# Two helices against a greasy, charged groove: a BFN domain case study

The difficulty with this site is that it asks for two kinds of chemistry at once. Greasy strand and helix surfaces want to be buried, while acidic and basic side chains sit right beside them and lose out if they are covered without a partner. A binder has to fill the first without stranding the second.

The target is a BFN domain-containing protein from Nitrospirota, and the binder is a 73-residue minibinder. Every structure and binding effect described here is computed, not measured.

Target sequence: MWVQMYVNTILFDSRNSSYIVVLRDESGKKILPIWIGAAEGNSIALAMSNVKPARPLTHDLITGIFDRLEVEVSRVVVSDLIESTFYASLYLLHNNKEFHIDSRPSDAIAVAIRTGAPIFVEEEVLAKQDSSTIDSWMKNLGEGGSSGGGGPEYNA

Starting binder sequence: QSEREREEIRRLIEEFIRFLREEFRRYGVDNPESERLLERFESIIEENAKSVEQVRDIQEIFYYILMQILRHQ

Computed backbone of the complex, before any changes:
């Protein structure tokens, strides 16, 4: 079963050179923080602020291709959490046929914001916030002392 | 925004970090790792909050994370 969520905020973690995208449901009681990479996080942050960069980002190119080919993004789903890695699906409609594509949550969310598609999370993902999820949070928050390293790739 | 709002933000962050430190102490996990986590929370809030409303939103998120951590102790 799916819970509809929205991007509540996106936080920059300069120590890891990464971002935390925070999903929240309408009630505000269900929260899902996801650590994502710098490029994808910047893309989400710019889209949320309605800032148009001088050059199209990768996600602008992707949505431009969808628009040119008359492909609709119907929804995105954060579908699983396996060994501290989040998985997502990007659902597409073209010529009355539905397709889905495996995606990193960061890319799926970046596309959803740009297209206005609703974001869902599987209830099982929210229920799996357990010791492995906590270990991932502790690692990302505790390890942020390396200035030269990229953030962990939890979405890839 | 104004210098007054920036000072209010700093005050709210400092109060929140003191509150979280007391929570760690009460749960018996006051150690170098928990202090590092608090420093990380403080740094992230300072870096991202541009208004009192944003401070409150971020505090709620980090309190949620803290409670998840403490429940798994």
């Amino acid at each position: 079963m799916w819970v509809q969520m929205y991007v509540n905020t996106i936080l920059f973690d300069s120590r890891n050179s990464s971002y935390i995208v925070v999903l929240r449901d309408e009630s505000g009681k269900k929260i899902l923080p996801i650590w994502i990479g710098a490029a994808e996080g910047n893309s989400i942050a710019l889209a949320m602020s309605n800032v148009k960069p001088a050059r199209p980002l990768t996600h602008d190119l992707i949505t431009g291709i969808f628009d040119r080919l008359e492909v609709e993004v119907s929804r995105v789903v954060v579908s699983d959490l396996i060994e501290s890695t989040f998985y997502a699906s990007l659902y597409l409609l073209h010529n009355n046929k539905e397709f889905h594509i495996d995606s990193r949550p960061s890319d799926a969310i970046a596309v959803a914001i740009r297209t206005g598609a609703p974001i869902f999370v599987e209830e099982e993902v929210l229920a799996k916030q357990d010791s492995s999820t906590i270990d991932s949070w502790m690692k990302n928050l505790g390890e942020g002392g390396s200035s030269g390293g990229g953030g962990p790739e939890y979405n890839a | 925004q104004s210098e007054r709002e920036r000072e209010e933000i700093r005050r709210l962050i400092e109060e929140f970090i003191r509150f979280l430190r007391e929570e760690f102490r009460r749960y018996g996990v006051d150690n170098p790792e928990s202090e590092r986590l608090l420093e990380r929370f403080e740094s992230i809030i300072e870096e991202n909050a541009k208004s009192v409303e944003q401070v409150r939103d971020i505090q709620e998120i980090f309190y949620y994370i803290l409670m998840q951590i403490l429940r798994h102790q």

On the target, the nonpolar part includes Leu11, Val22, Ile31, Pro33 and Trp35 on the strands, and Ile134, Trp137, Met138 and Leu141 on a helix. The charges nearby are Asp13, Arg15, Arg24 and Asp130. The binder covers this with helices 2 and 3. At the start, its Arg40 pairs with target Asp13, its Glu60 pairs with target Arg24, and its Ile65 and Ile69 lie against the target's helix.

## Helix 3 along the target's Trp137 helix

The first variant combines R36K, I65Y and I69H. Under these mutations, predicted binding to the target is worse, so the starting design stays the baseline. Binder Ile65 sat on Pro33 and Trp137; Tyr65 keeps both and adds hydrogen bonds to Gln129 and Trp137. Ile69 lay on Ile134 and Met138, whereas His69 gives up Met138 and bonds to Ser132. Lys36 has no steady contact. One plausible reason is that polar His69 suits this greasy patch less well, though the three changes are not separated.

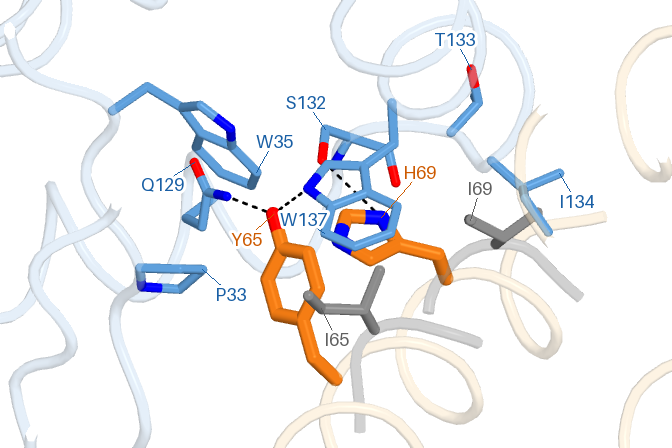
I65Y and I69H on the binder, with the old side chains in gray, the new ones in orange and target residues including Pro33, Ser132, Ile134 and Trp137 in blue. In every panel, a dashed line is a polar contact in that particular model; the description keeps to bonds found in a majority of the models.

Next come I44L, Q68M and I69F. Following them, the modelled complex shows improved binding, and all three carry forward. Leu44 still touches Asp13 but no longer Leu11. Met68 covers the same Ile134 and Trp137 as Gln68 did, and Phe69 the same Ile134 and Met138 as Ile69. The likely benefit is more nonpolar surface at 68 and 69 over the same neighbors, but no single mutation can claim it.

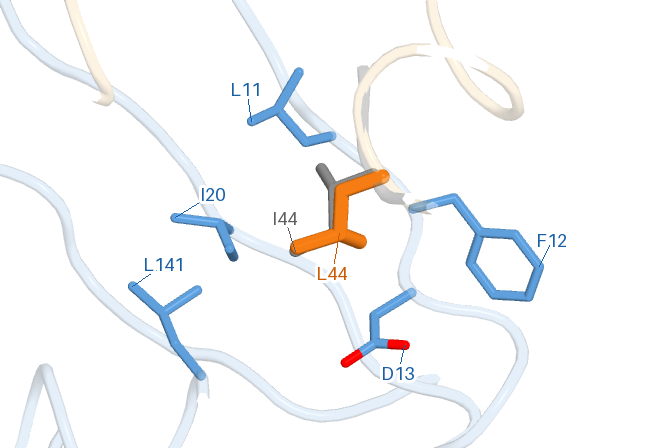
I44L on the binder, shown near target residues Leu11, Phe12, Asp13, Ile20 and Leu141.

The F41L and Y64T variant, set against the baseline, is predicted to be a far weaker binder of the target, and it is dropped. Phe41 rested on Leu141; Leu41 has no steady contact. Tyr64 covered Ile31 and Trp137, and Thr64 reaches only Ile31. Both mutations replace an aromatic ring with something smaller, which probably leaves greasy surface uncovered. Which one costs more is unknown.

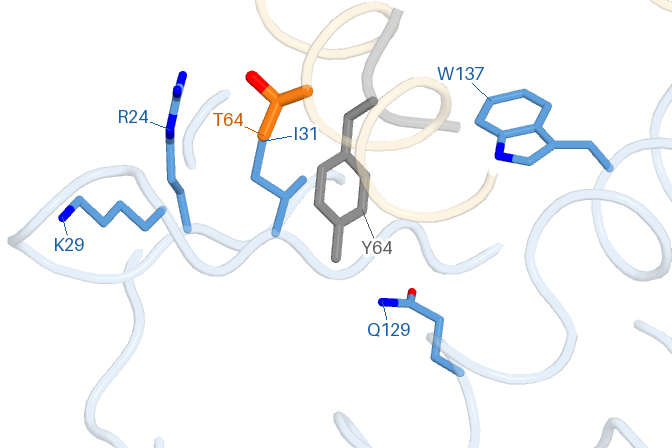
Y64T on the binder, shown near target residues Arg24, Lys29, Ile31, Gln129 and Trp137.

## Helix 2, from Leu141 to the Asp13–Arg15 loop

Once F41W is made, the interaction with the target is undermined, by prediction, and the baseline stands. This mutation is alone, so the loss belongs to it. Trp41 trades Leu141 for Met138, and contacts elsewhere thin out: Glu47 leaves Phe12 and Met68 leaves Trp137. Perhaps the larger ring is simply too bulky for the space Phe41 fills.

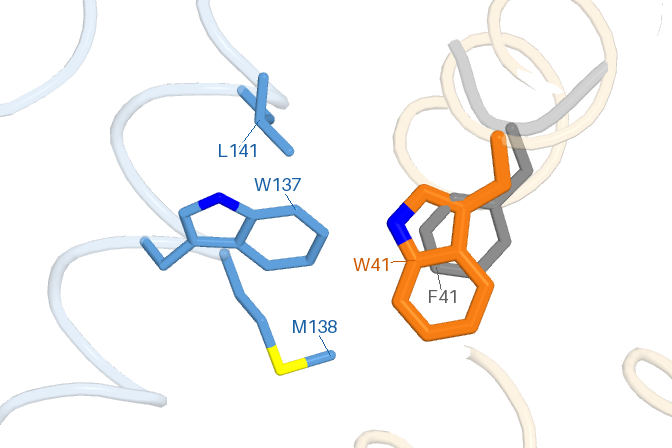
F41W on the binder, shown near target residues Trp137, Met138 and Leu141.

With E23L and S43R, the binder likely ranks far below the baseline, and neither is kept. Residue 23 touches nothing on the target before or after. Ser43 only grazed Arg15, while Arg43 brings a second positive charge up to it. Here Arg40 already holds the nearby Asp13, so repulsion is a reasonable suspect, but E23L may share the blame.

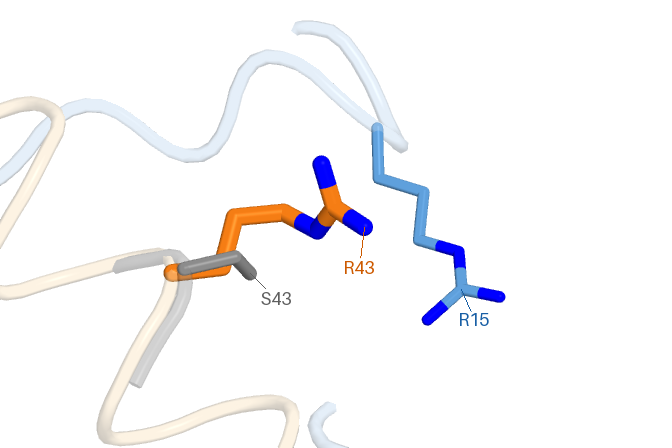
S43R on the binder, shown near target residue Arg15.

## The Asn8–Arg24 edge and the Ile31 strand

The binder is now changed by D57N alone. What follows for predicted binding is enhancement, and Asn57 joins the baseline. Asp57 had no steady contact; Asn57 hydrogen-bonds to Asn8 and Arg24. The neutral amide seems to suit this polar corner, where Glu60 already supplies a negative charge for Arg24.

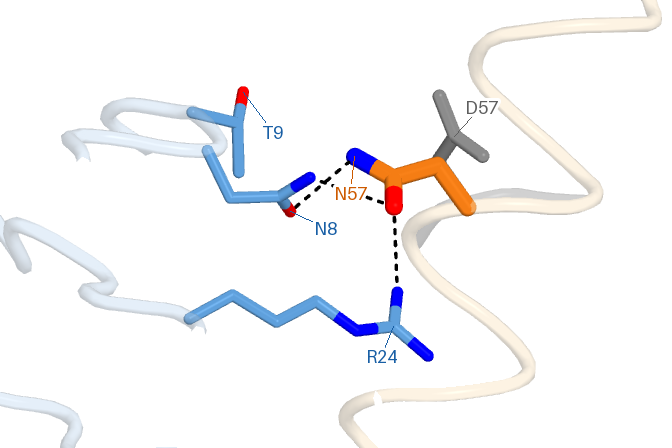
D57N on the binder, shown near target residues Asn8, Thr9 and Arg24.

Under Y64F and I65V, binding to the target is predicted to be better, and both carry forward. Phe64 stays on Ile31 and adds Gln129. Val65 keeps Trp137 but lets go of Pro33, and contacts from Leu44 and Glu47 also drop away. The contact list, shorter overall, does not explain the gain.

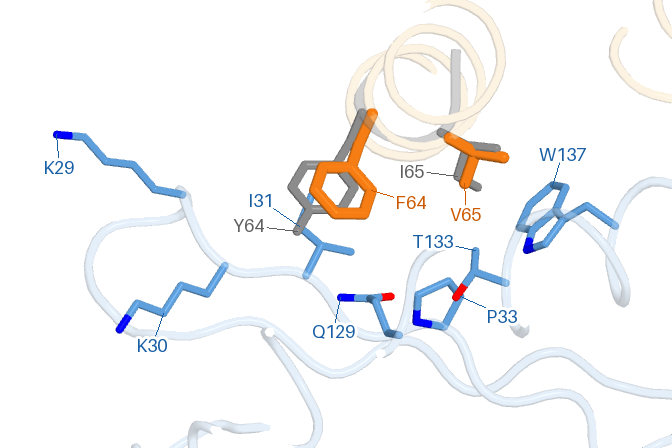
Y64F and I65V on the binder, shown near target residues including Ile31, Pro33, Gln129 and Trp137.

## Where the charged loop meets Trp35 and Trp137

Following R40M and S43R, the modelled complex shows improved binding, and the pair enters the baseline. Arg40 had paired with Asp13 while sitting close to the like-charged Arg15. Met40 instead covers Trp35, Trp137, Asn140 and Leu141, and Arg43 takes over the salt bridge to Asp13, still near Arg15. The inference is that the site gains nonpolar cover without leaving Asp13 unpaired. S43R appeared earlier in a much weaker variant, but there Arg40 was still present.

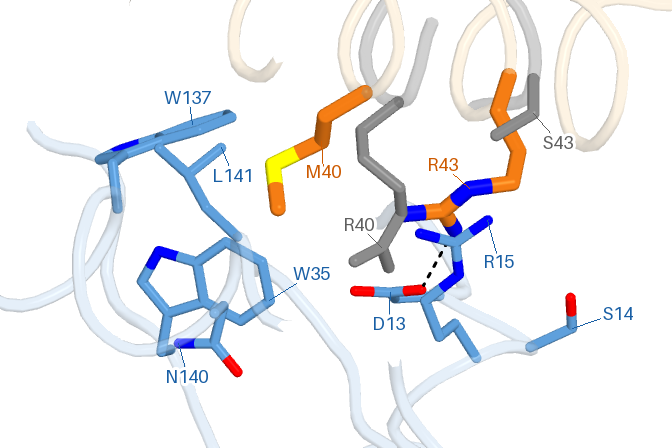
R40M and S43R on the binder, shown near target residues including Asp13, Arg15, Trp35, Trp137 and Leu141.

The F41Y and M68H variant, set against this baseline, is predicted to be a far weaker binder, and it goes no further. Phe41 now rests on Trp137, and Tyr41 loses that contact. Met68 covered Gln129, Asp130, Thr133 and Ile134; His68 keeps only Asp130 and Ile134, with a hydrogen bond to the backbone of Asp130. Added polarity at two largely nonpolar contacts is a likely cause, with the shares unresolved.

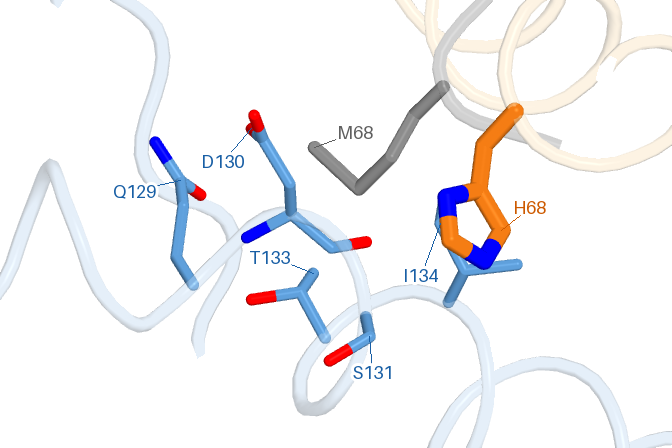
M68H on the binder, shown near target residues Gln129, Asp130, Ser131, Thr133 and Ile134.

## Chain start, Thr9 and the outer helix faces

Once Q1M and Q54H are made, the interaction with the target is predicted to be preserved about as in the baseline, which stays unchanged. Residue 1 touches nothing either way. His54 gains a hydrogen bond to Thr9 where Gln54 had no steady contact, yet that brings no visible benefit, perhaps because the bond is exposed to water.

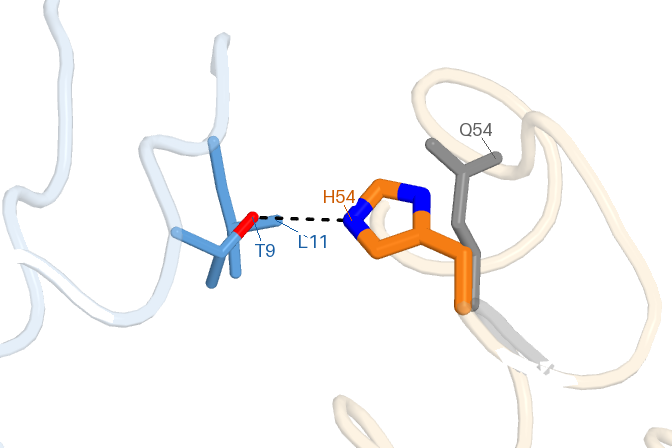
Q54H on the binder, shown near target residues Thr9 and Leu11.

With E39D, the binder likely ranks alongside the baseline, and the mutation is not adopted. Neither Glu39 nor Asp39 contacts the target, and the charge is the same, which fits the lack of effect.

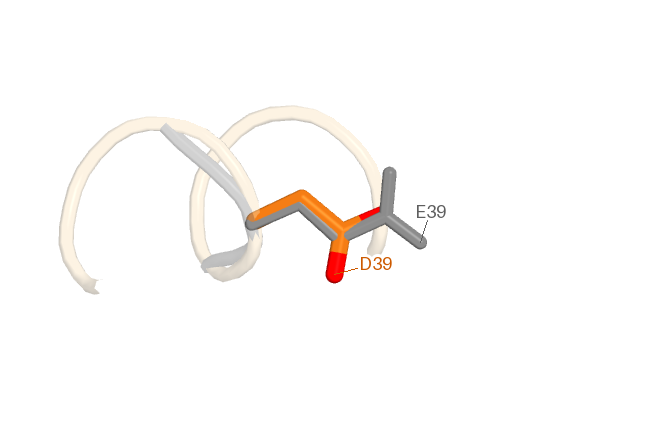
E39D on the binder, with no target residue close enough to be drawn.

The binder is next changed by I13S and Q54H. What follows for predicted binding is impairment, so the baseline holds. His54 again bonds to Thr9, and residue 13 never touches the target. Since Q54H appeared in a neutral variant, I13S is the likelier culprit; a polar serine may weaken packing inside the binder, though the contacts cannot show that.

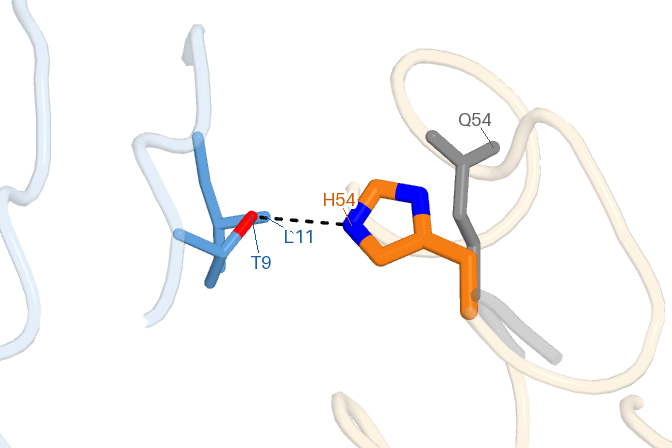
Q54H on the binder, here in the variant with I13S, shown near target residues Thr9 and Leu11.

## The Leu11–Ser14 stretch and the back of helix 2

Under E47M and N48D, binding to the target is predicted to be far worse, and both are discarded. Glu47 hydrogen-bonds to Ser14, side chain and backbone, despite sitting near the like-charged Asp13. Asn48 lies on Leu11 and Phe12 and bonds to the backbone of Phe12. In the variant, neither new residue can be placed reliably. Met47 cannot replace polar bonds, and Asp48 adds negative charge near Asp13, so either could contribute.

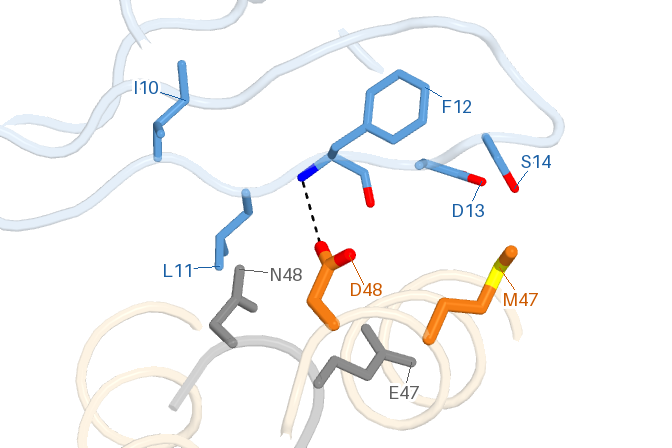
N48D and E47M on the binder, shown near target residues Ile10, Leu11, Phe12, Asp13 and Ser14.

Following S34G, the modelled complex shows impaired binding, and Ser34 stays. Residue 34 has no steady target contact in either form. Glycine tends to loosen helices, so the cost may lie in the binder's own stability.

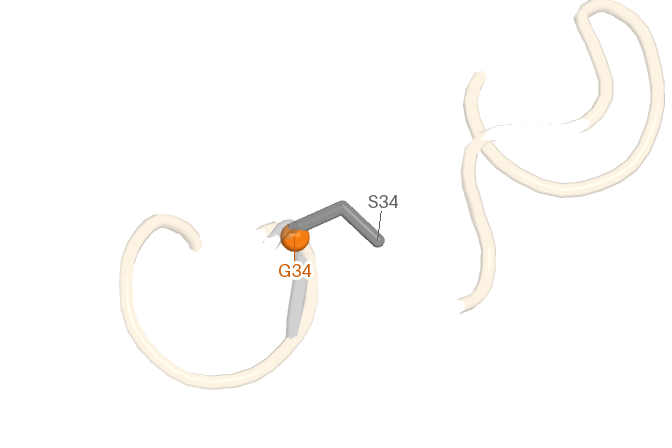
S34G on the binder, with no target residue close enough to be drawn.

## Helix 3 from Val22 to Asp130

The I61V and M68N variant, set against the baseline, is predicted to be a weaker binder, and it is left behind. Val61 keeps Ile61's contact with Val22. Asn68 retains only Asp130 from Met68's four neighbors, so the shorter, polar side chain at 68 is the likelier problem, though not a proven one.

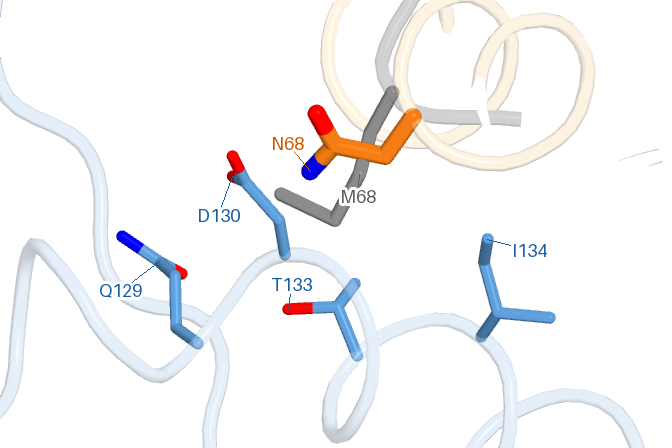
M68N on the binder, shown near target residues Gln129, Asp130, Thr133 and Ile134.

Once F64Y is made, the interaction with the target is predicted to be preserved about as in the baseline, which keeps Phe64. Tyr64 still covers Ile31 but drops Gln129. The aromatic ring, common to both, is probably what matters.

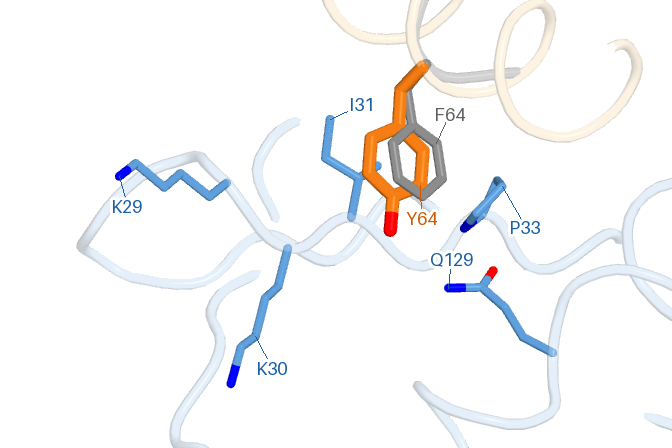
F64Y on the binder, shown near target residues Lys29, Lys30, Ile31, Pro33 and Gln129.

With E7R, Q54H and H72A, the binder likely ranks alongside the baseline, and none is adopted. Residue 7 has no steady contact, and His54 bonds to Thr9 once more. His72 covered Asp130 and Ile134, while Ala72 just grazes Ile134. That contact seems to contribute little, unless another of the changes offsets its loss.

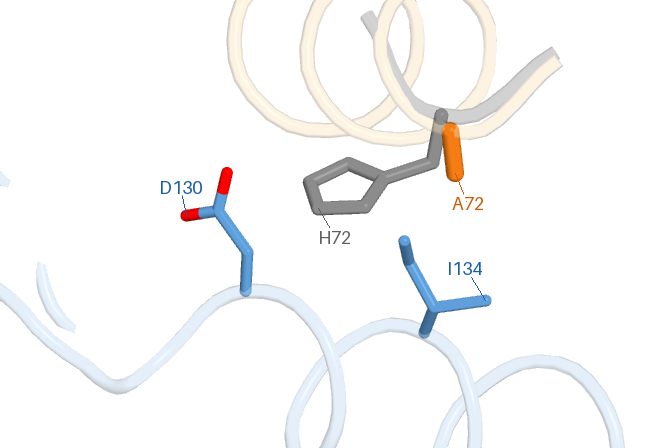
H72A on the binder, shown near target residues Asp130 and Ile134.

The best design overall is therefore the baseline set by R40M and S43R, predicted to bind far more strongly than the starting design.

Final binder sequence: QSEREREEIRRLIEEFIRFLREEFRRYGVDNPESERLLEMFERLIEENAKSVEQVRNIQEIFYFVLMMFLRHQ

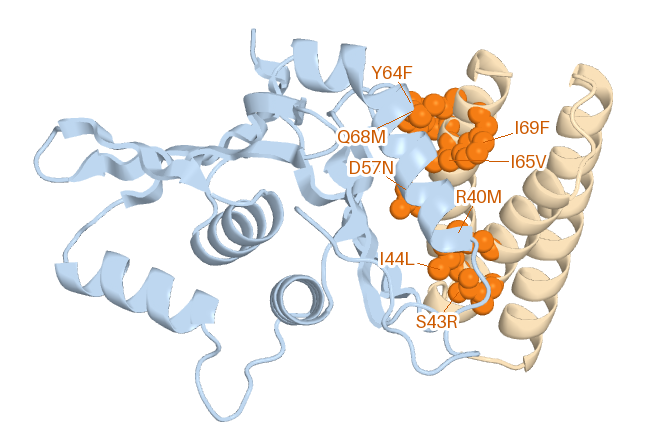
The whole final complex, with the target in pale blue, the binder in pale orange and the side chains that differ from the start as orange spheres.

## What this target wants from a binder

The predictions favor nonpolar cover over the target's Trp137 helix. Position 41 favors Phe: Trp alone is worse, and Leu and Tyr both occur in much weaker variants, each with a second mutation. Position 68 favors Met, since His and Asn appear only in weaker variants, again with company. Position 69 appears to suit Phe better than His, and 65 accepts Val, but neither was tested alone. Position 64 wants an aromatic ring, with Phe and Tyr about equal.

Around the charges, the predictions favor one well-placed partner each. Met40 with Arg43 works as a pair: grease for the tryptophans, a positive charge for Asp13. Adding Arg43 while Arg40 remains looks risky. Asn57 is the clearest polar gain, alongside Glu60 at Arg24. Glu47 and Asn48 are best left alone as partners for the Phe12–Ser14 stretch, though which matters more is open.

Finally, avoid glycine at 34 and be wary of serine at 13, even though neither position touches the target. And don't count on every new hydrogen bond: the one from His54 to Thr9 never comes with a predicted gain.